# Design review: a nanobody against YwzG

The starting design was a 122-residue nanobody with no well-defined position on its target, the bacterial putative DNA-binding protein YwzG. All structures here were computed rather than measured, and each outcome reflects how a structure prediction model scored the interface.

Target sequence: MSNQSIDRDLKKGSAELLILSLLNGRQRHGYEIGKLIETRSKGALVFRVASLYPLLYKLEDRGWIQGRWVEKPGQRRRRYYRLTAAGRKILAERQVGWAAFVEAIRRITGAEYA

Starting nanobody: QWQLVESGGGLVQAGGSLRLSCTASGFTISNYAMGWYRQTAGNEREWVAFIDTDGYTAYADSVKGRFTISRDNAKNTVYLQMNSLKPEDTAVYYCAALNLGPSYSGGDKDYWGQGTPVTVSS

The predicted pose of the binder on its target:
């Protein structure tokens, strides 16, 4: 596998990995996912509204997450997402790939990452 | 310098069709997910359609089955074929090149076109 292929895969999948990770063991609505990314990165990262909704639709269409509309009187509908069995499998596979990437970077740079 | 230019909007009767085009200059769309959005006066911009770099497509429920997004990387152009148009589809339509995923605060931005108006008369 070439370095271009590995780099491309990690960049393309990083947003997916973050979303799948936040849904592991807990359902959340879309704005909560974006807020958690911002909070846990201590404000360093934001998830742009324009890209969040289409990406959630893509993950659901792949069968990795499942959405459900929840409607309460006097409130707008919210779509809650949860991880499916297929999504948990993909998450585990992606985490292995991410760990390998981080280890490679550590070896090249000599840096310690927490 | 990058630019996205939409074209193909106009006036059409309900039930009719339009094909929107969005051509990029200053960058290549092959590395970007592309989307179409629309906006009516006084409302927030609404997602319509999405096409990823690998060709995967997704649509908002309100347009599914009537609209088709496609890309031609060789022409650096994204299309939105709009069939069975309804008066509710009247809006300014925007093309966007998307930076998928989280970005540094105050850093990366999605790239937007100027918009092309579409009016569907009853």
């Amino acid at each position: 596998m070439s370095n271009q292929s590995i780099d491309r895969d990690l960049k393309k999948g990083s947003a997916e990995l973050l979303i799948l990770s936040l849904l592991n063991g807990r359902q959340r609505h879309g704005y909560e996912i974006g807020k958690l990314i911002e909070t846990r990165s201590k404000g360093a990262l934001v998830f742009r509204v324009a890209s969040l909704y289409p990406l959630l639709y893509k993950l659901e269409d792949r069968g990795w997450i499942q959405g459900r509309w929840v409607e309460k009187p006097g409130q707008r509908r919210r779509r809650y997402y949860r991880l499916t069995a297929a999504g948990r499998k993909i998450l585990a596979e992606r985490q292995v790939g991410w760990a390998a990437f981080v280890e490679a970077i550590r070896r090249i740079t000599g840096a310690e990452y927490a | 310098q990058w630019q996205l230019v939409e074209s193909g909007g106009g006036l059409v009767q309900a039930g009719g069709s339009l094909r929107l085009s969005c051509t990029a200059s200053g960058f290549t769309i092959s590395n970007y997910a592309m989307g179409w959005y629309r906006q009516t006066a006084g409302n927030e911009r609404e997602w319509v359609a999405f096409i990823d770099t690998d060709g995967y497509t997704a649509y908002a429920d309100s347009v599914k089955g009537r609209f088709t997004i496609s890309r031609d990387n060789a022409k650096n152009t994204v299309y939105l074929q709009m069939n069975s148009l309804k008066p509710e589809d009247t809006a300014v339509y925007y093309c966007a090149a998307l930076n998928l995923g989280p970005s540094y605060s105050g850093g990366d931005k999605d790239y937007w076109g100027q918009g092309t108006p579409v009016t569907v008369s009853s």

Numbering runs sequentially along each chain, not by an antibody scheme. All substitutions were in the nanobody's binding loops, CDR1 to CDR3, and residues belong to the nanobody unless assigned to the target. Each trial was built on and compared with the reference, the best design up to that point.

## Trial 1

F50L+G101A+P102G+S103G removed an aromatic ring from CDR2 and rewrote the middle of CDR3, where no contacts could be assigned. The variant ranked worse than the starting design and was dropped. Its placement was also uncertain, and trading proline for glycine may have loosened the loop.

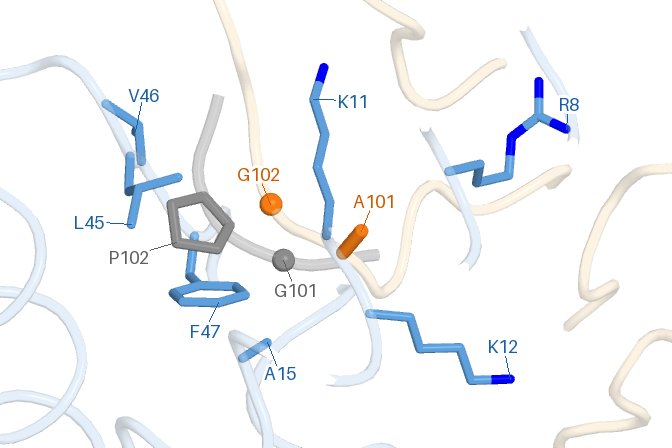
G101A and P102G, with old side chains gray and new ones orange, and target residues including Lys11, Ala15 and Phe47 blue. Throughout, dashed lines are the polar contacts of just the one model drawn; only those that persist from model to model count as bonds in the text.

## Trial 2

F50Y+S103I+D108Q+K109D added a hydroxyl to CDR2 and altered the bulk and charge of CDR3, at positions without known partners. The ranking was about the same, so the reference stayed. No dependable binding mode emerged.

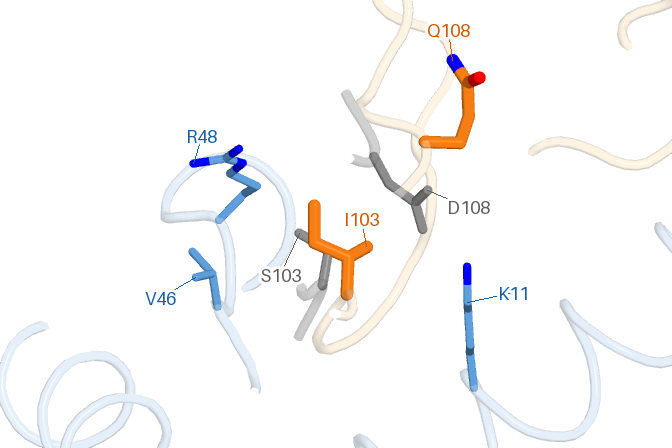
S103I and D108Q with target Lys11, Val46 and Arg48.

## Trial 3

F50V+D52G+P102M+D108Y shrank Phe50, replaced Pro102 and removed two acids from the unplaced loops. This design was inferior by the score and was set aside. Its position remained too doubtful for contacts to explain the loss.

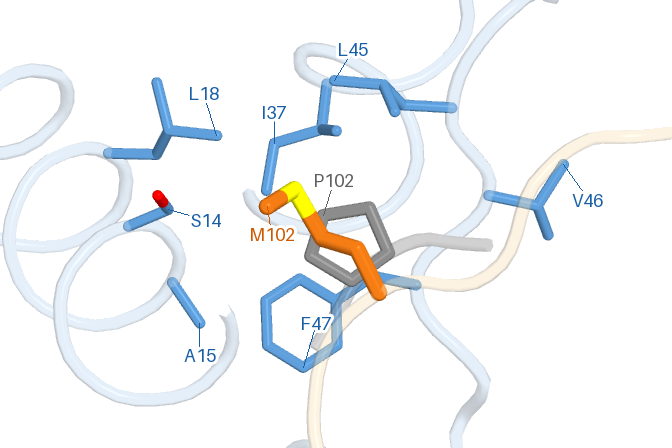
P102M with target residues including Leu18, Ile37 and Phe47.

## Trial 4

L98M+G101D+P102E+Y104R put a methionine and three charged side chains into CDR3. A weaker binder was expected, and the reference was retained. No reliable interface formed, though the cost of stripping water from the new charges may have contributed.

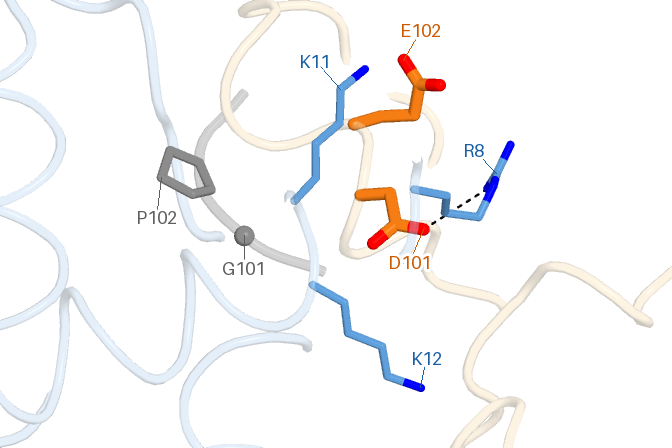
P102E and G101D with target Arg8, Lys11 and Lys12, the old binder overlaid on the new pose.

## Trial 5

Y56Q+D108K exchanged a CDR2 ring for an amide and reversed a CDR3 charge, neither with an established partner. The pair ranked worse and was discarded. With docking still unresolved, neither substitution could be singled out.

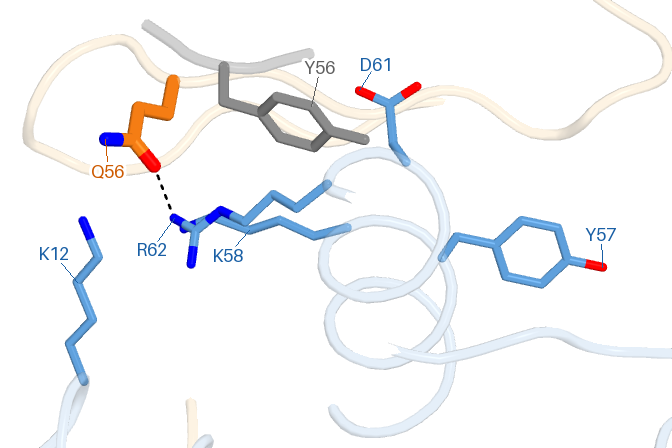
Y56Q with target residues including Tyr57, Lys58 and Asp61.

## Trial 6

Y56V+Y59E+P102I+S103M removed two CDR2 tyrosines and made CDR3 more hydrophobic. By the score, the result was inferior, leaving the reference in place. The model offered no trustworthy contacts to account for this.

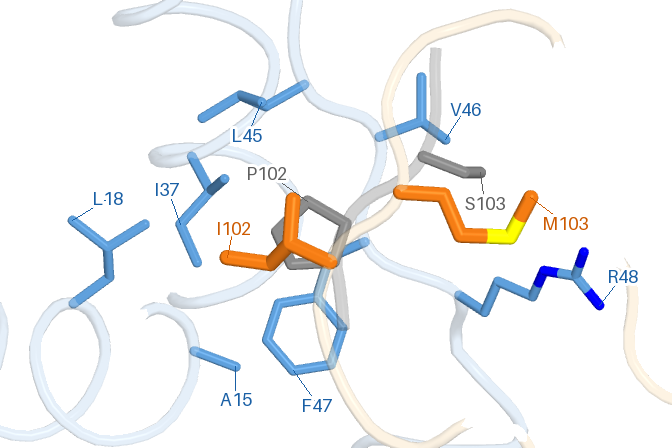
P102I and S103M with target residues including Leu18, Val46 and Phe47.

## Trial 7

F50I+T53E+P102T+Y104W introduced two branched side chains, an acid and a larger ring. The variant was expected to bind more weakly and was not kept. It found no settled position, so the cause was unclear.

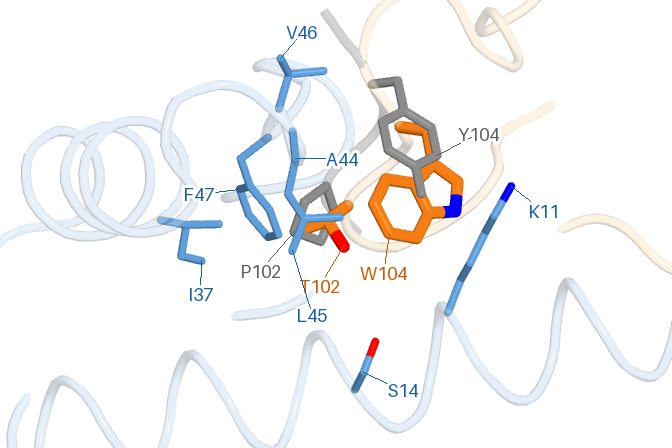
P102T and Y104W with target residues including Ile37, Leu45 and Phe47.

## Trial 8

Y56E+S103M+D108Q+D110F added an acid to CDR2 while CDR3 lost two and gained hydrophobic bulk. This combination ranked worse and was dropped, again without an interface clear enough to interpret.

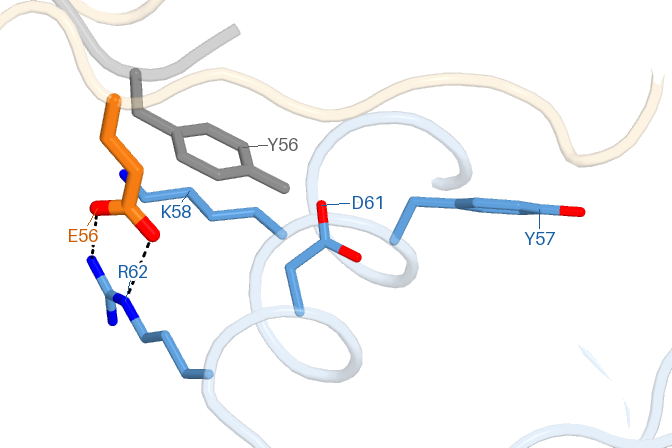
Y56E with target Tyr57, Lys58, Asp61 and Arg62.

## Trial 9

G101A+S103A added a methyl group and removed a hydroxyl in CDR3. The design was inferior by the score and went no further. Its placement stayed uncertain, but alanine may have restricted a backbone shape available to Gly101.

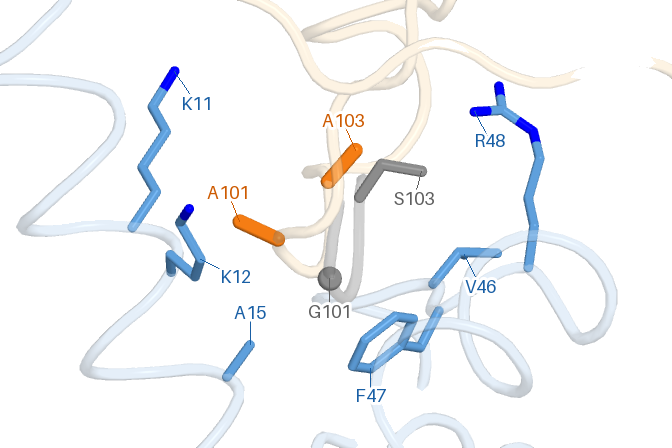
S103A and G101A with target residues including Ala15, Val46 and Arg48.

## Trial 10

Y56V+P102L+D108Y+D110W installed two aliphatic side chains and turned two acids into aromatics. Weaker binding was predicted, and the reference stood. The added hydrophobic surface did not yield a definite binding mode.

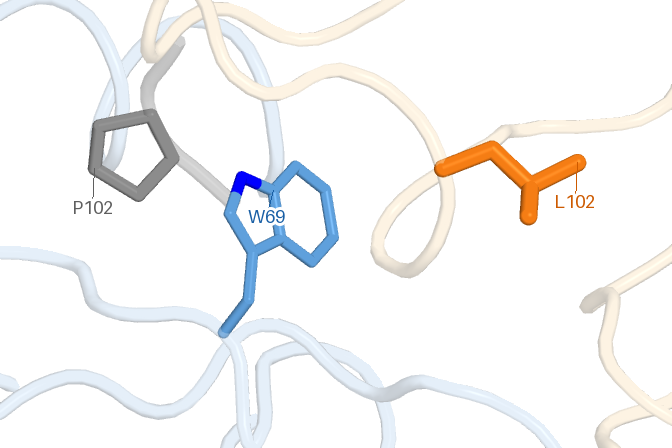
P102L with target Trp69, the old binder overlaid on the new pose.

## Trial 11

Y56F+P102I+S103T+K109F made CDR2 and CDR3 less polar, at positions still lacking assigned contacts. It was about level with the starting design by the score and was not adopted. Its orientation on the target remained ambiguous.

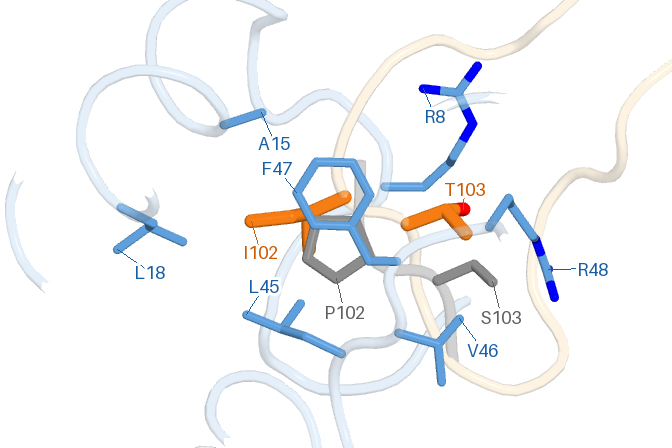
P102I and S103T with target residues including Leu18, Val46 and Phe47.

## Trial 12

Y56F+Y59A+P102V+K109D trimmed two tyrosines, replaced the proline and reversed a charge in the still unplaced starting design. The variant ranked better and became the reference.

The nanobody now had a defined position. Val102 packed into a hydrophobic patch formed by target Leu18, Ile37, Val46 and Phe47, and Asp109 made a salt bridge with target Arg48. Phe56 lay against target Lys58 and Asp61, while Ala59 grazed target Tyr57. A compact hydrophobic residue and a complementary charge plausibly helped seat the loop. However, Y56F and K109D had each appeared in a neutral trial, and no substitution was isolated, so the credit belonged to the combination.

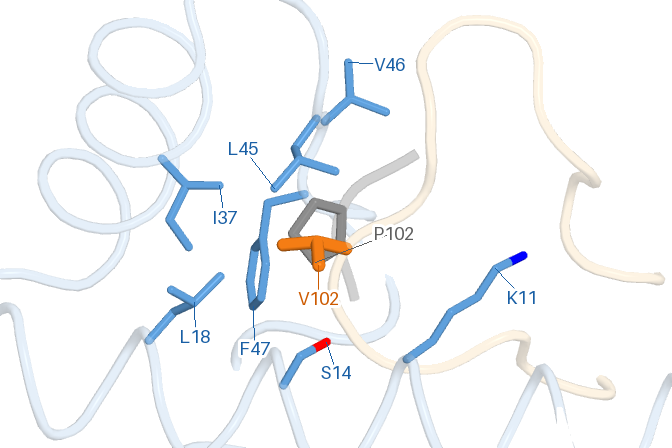
P102V with target residues including Leu18, Ile37, Val46 and Phe47.

## Trial 13

Y32A+D52N+S103G+D108K altered all three loops. Tyr32 had packed against and hydrogen-bonded to target Arg8, and Asp52 had formed salt bridges with target Lys12 and Lys58. Ser103 had paired backbones with target Val46, and both Ser103 and the Asp108 backbone had hydrogen-bonded to target Arg48.

A far weaker binder was expected, and the reference was kept. The defined position was lost, possibly because removing two acids and adding a lysine spoiled the match to a positively charged surface.

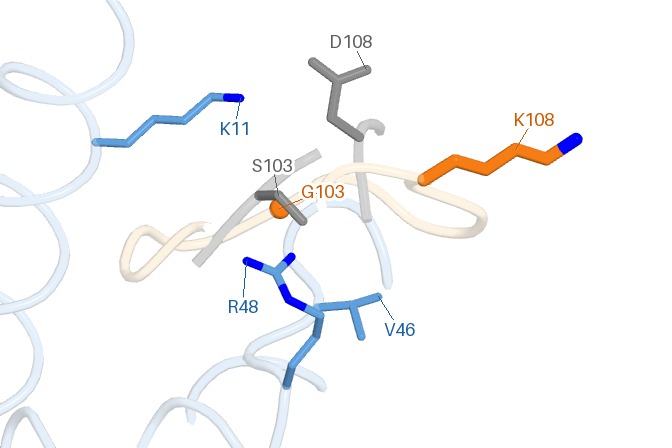
S103G and D108K with target Lys11, Val46 and Arg48.

## Trial 14

T53I+D54L+A58P+V102L changed CDR2 and the residue in the hydrophobic patch. Asp54 had made a salt bridge with target Lys58, whereas Thr53 and Ala58 had only brushed target Lys12 and Tyr57, respectively.

The design was far inferior by the score and was discarded. It could no longer be placed reliably. The missing salt bridge, a proline constraining the backbone or a poorer fit of leucine in the patch could each have contributed.

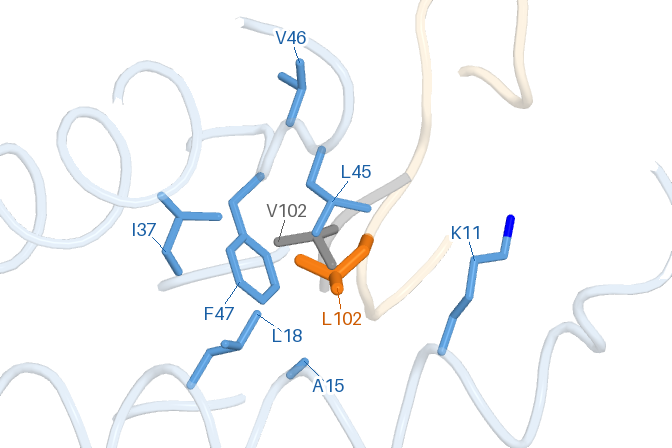
V102L with target residues including Ala15, Leu18, Ile37 and Phe47.

## Trial 15

N31E+S103W+G107Y+D110Y added an acid to CDR1 and three large aromatics to CDR3. Asn31 had touched target Ser5 and made a backbone hydrogen bond to target Arg8. Ser103 and the Gly107 backbone had hydrogen-bonded to target Arg48, with Ser103 also pairing with target Val46. Asp110 had lightly contacted target Arg48 and Ala50.

This variant ranked far worse and was dropped. No clear interface survived, suggesting that the rings crowded the stretch of CDR3 running along the target loop.

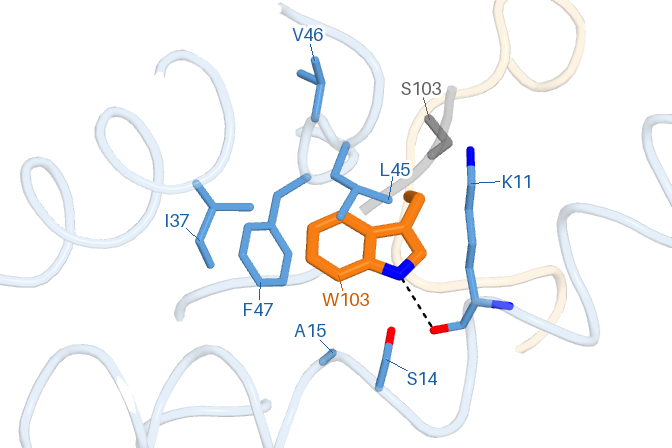
S103W with target residues including Leu45, Val46 and Phe47.

## Trial 16

A33G+N99Q+Y104F+G107E combined three modest changes with a new acid. Ala33 had lacked a consistent contact, and Asn99 had skimmed target Arg8, Arg48 and Ser51. Tyr104 had rested on target Leu45, while the Gly107 backbone had bonded to target Arg48.

The result was expected to be a stronger binder and became the reference. Glu107 kept the backbone bond and added a salt bridge with target Lys11, while the other three behaved much as before. Elsewhere, Trp47 gained packing against target Tyr53, and Leu100 a backbone hydrogen bond to target Ser51. The new charge pair was a plausible cause, although it was not tested alone.

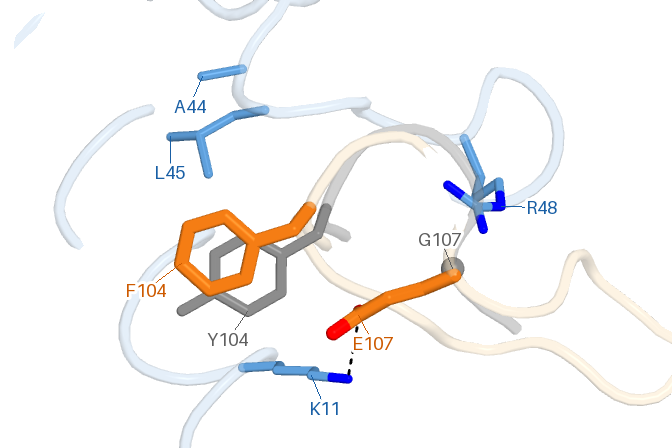
Y104F and G107E with target Lys11, Ala44, Leu45 and Arg48.

## Trial 17

Q99D+V102E+F104L+S105L redistributed charged and hydrophobic side chains along CDR3. Gln99 had made only glancing contacts, while Val102 had nestled against target Ala15, Leu18, Ile37 and Phe47. Phe104 had covered target Leu45, and Ser105 had paired backbones with target Ala44.

By the score, the variant was far inferior, and the reference stayed. The pose shifted, with Asp99 and Glu102 both forming salt bridges to target Arg8 and Leu104 taking over the hydrophobic patch. Leu105 now paired with the backbone of target Val46, and Ser103 with that of target Arg48. Glutamate at 102 probably suited the nonpolar patch poorly, encouraging the loop to slip by two residues, and the new salt bridges apparently did not compensate.

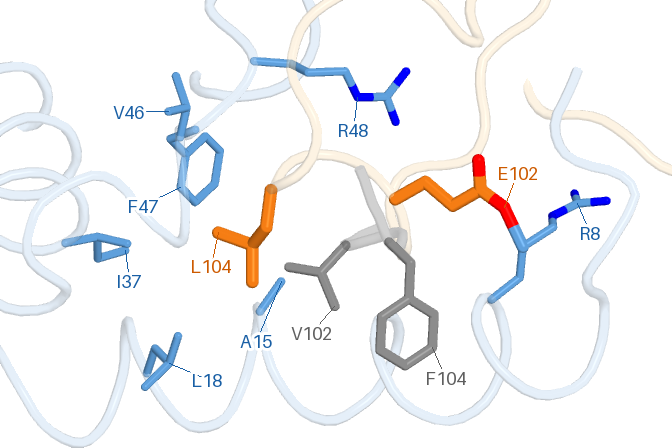
F104L and V102E with target residues including Arg8, Ile37 and Phe47, the old binder overlaid on the new pose.

## Trial 18

N31S+D110I shortened Asn31, whose backbone had bonded to target Arg8, and replaced Asp110, which had leaned on target Arg48 without a salt bridge.

The pair was superior by the score and was carried forward. Ser31 and Ile110 preserved those contacts. Leu98 gained packing against target Ser51, as did Gln99 against target Arg8, and the backbone bond to target Ser51 passed from Leu100 to Gly101. Val102 lost contact with target Leu18, and Asp108 its bond to target Arg48. Isoleucine may have better suited the arginine's aliphatic stem, but these mixed changes did not clearly explain the gain.

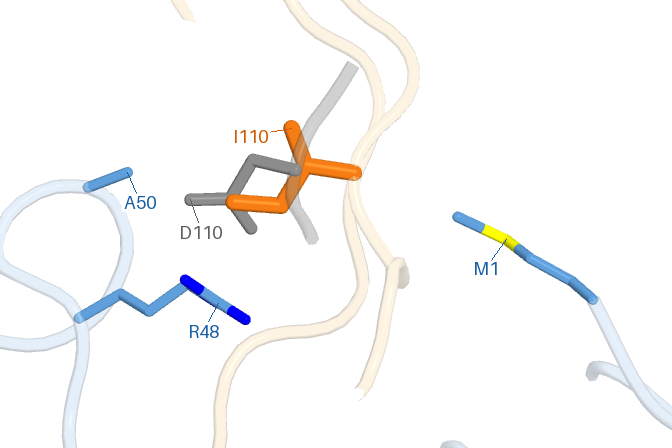
D110I with target Met1, Arg48 and Ala50.

## The final design and what the target wants

The best design came from trial 18 and ranked far better than the start, with a confidently predicted interface. It carried N31S+A33G+Y56F+Y59A+N99Q+P102V+Y104F+G107E+K109D+D110I.

Final nanobody: QWQLVESGGGLVQAGGSLRLSCTASGFTISSYGMGWYRQTAGNEREWVAFIDTDGFTAAADSVKGRFTISRDNAKNTVYLQMNSLKPEDTAVYYCAALQLGVSFSGEDDIYWGQGTPVTVSS

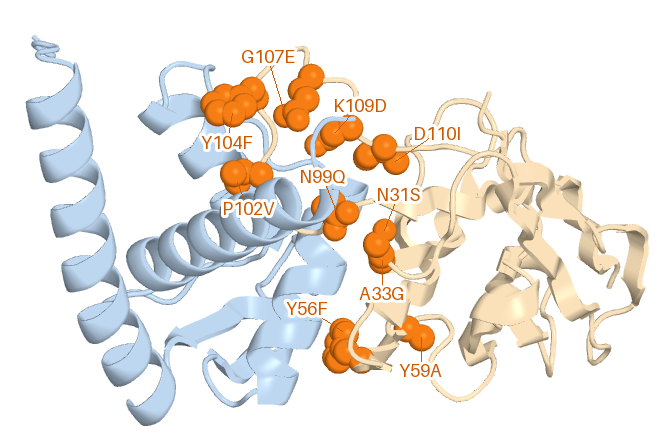
The final complex, with the target pale blue, the nanobody pale orange and side chains that differ from the start as orange spheres.

The predictions favored a CDR3 lying along the target loop, with Ser103 and Ser105 pairing backbones with target Val46 and Ala44. Nonpolar side chains flanked that pairing: compact Val102 on target Ala15 and Phe47, Phe104 on target Leu45, and Leu100 on target Ser51 and Leu55. Aromatic Trp47, Phe50 and Phe56 covered the target helix from Tyr53 to Asp61, supported by framework Tyr37 and Trp112 at target Ala50.

Around this core, the predictions favored acids facing basic residues: Asp52 at target Lys12 and Lys58, Asp54 at target Lys58, Glu107 at target Lys11, and Asp109 at target Lys11 and Arg48. Position 110, where the acid had formed no salt bridge, accepted isoleucine.

Because substitutions always came in groups, preferences at single positions remained inferences. The predictions argued against removing the CDR2 acids, putting a charge at 102, or loading 103, 107 and 110 with large aromatics. They favored a small hydrophobic anchor, intact backbone pairing and negative charge placed where the target offered a partner.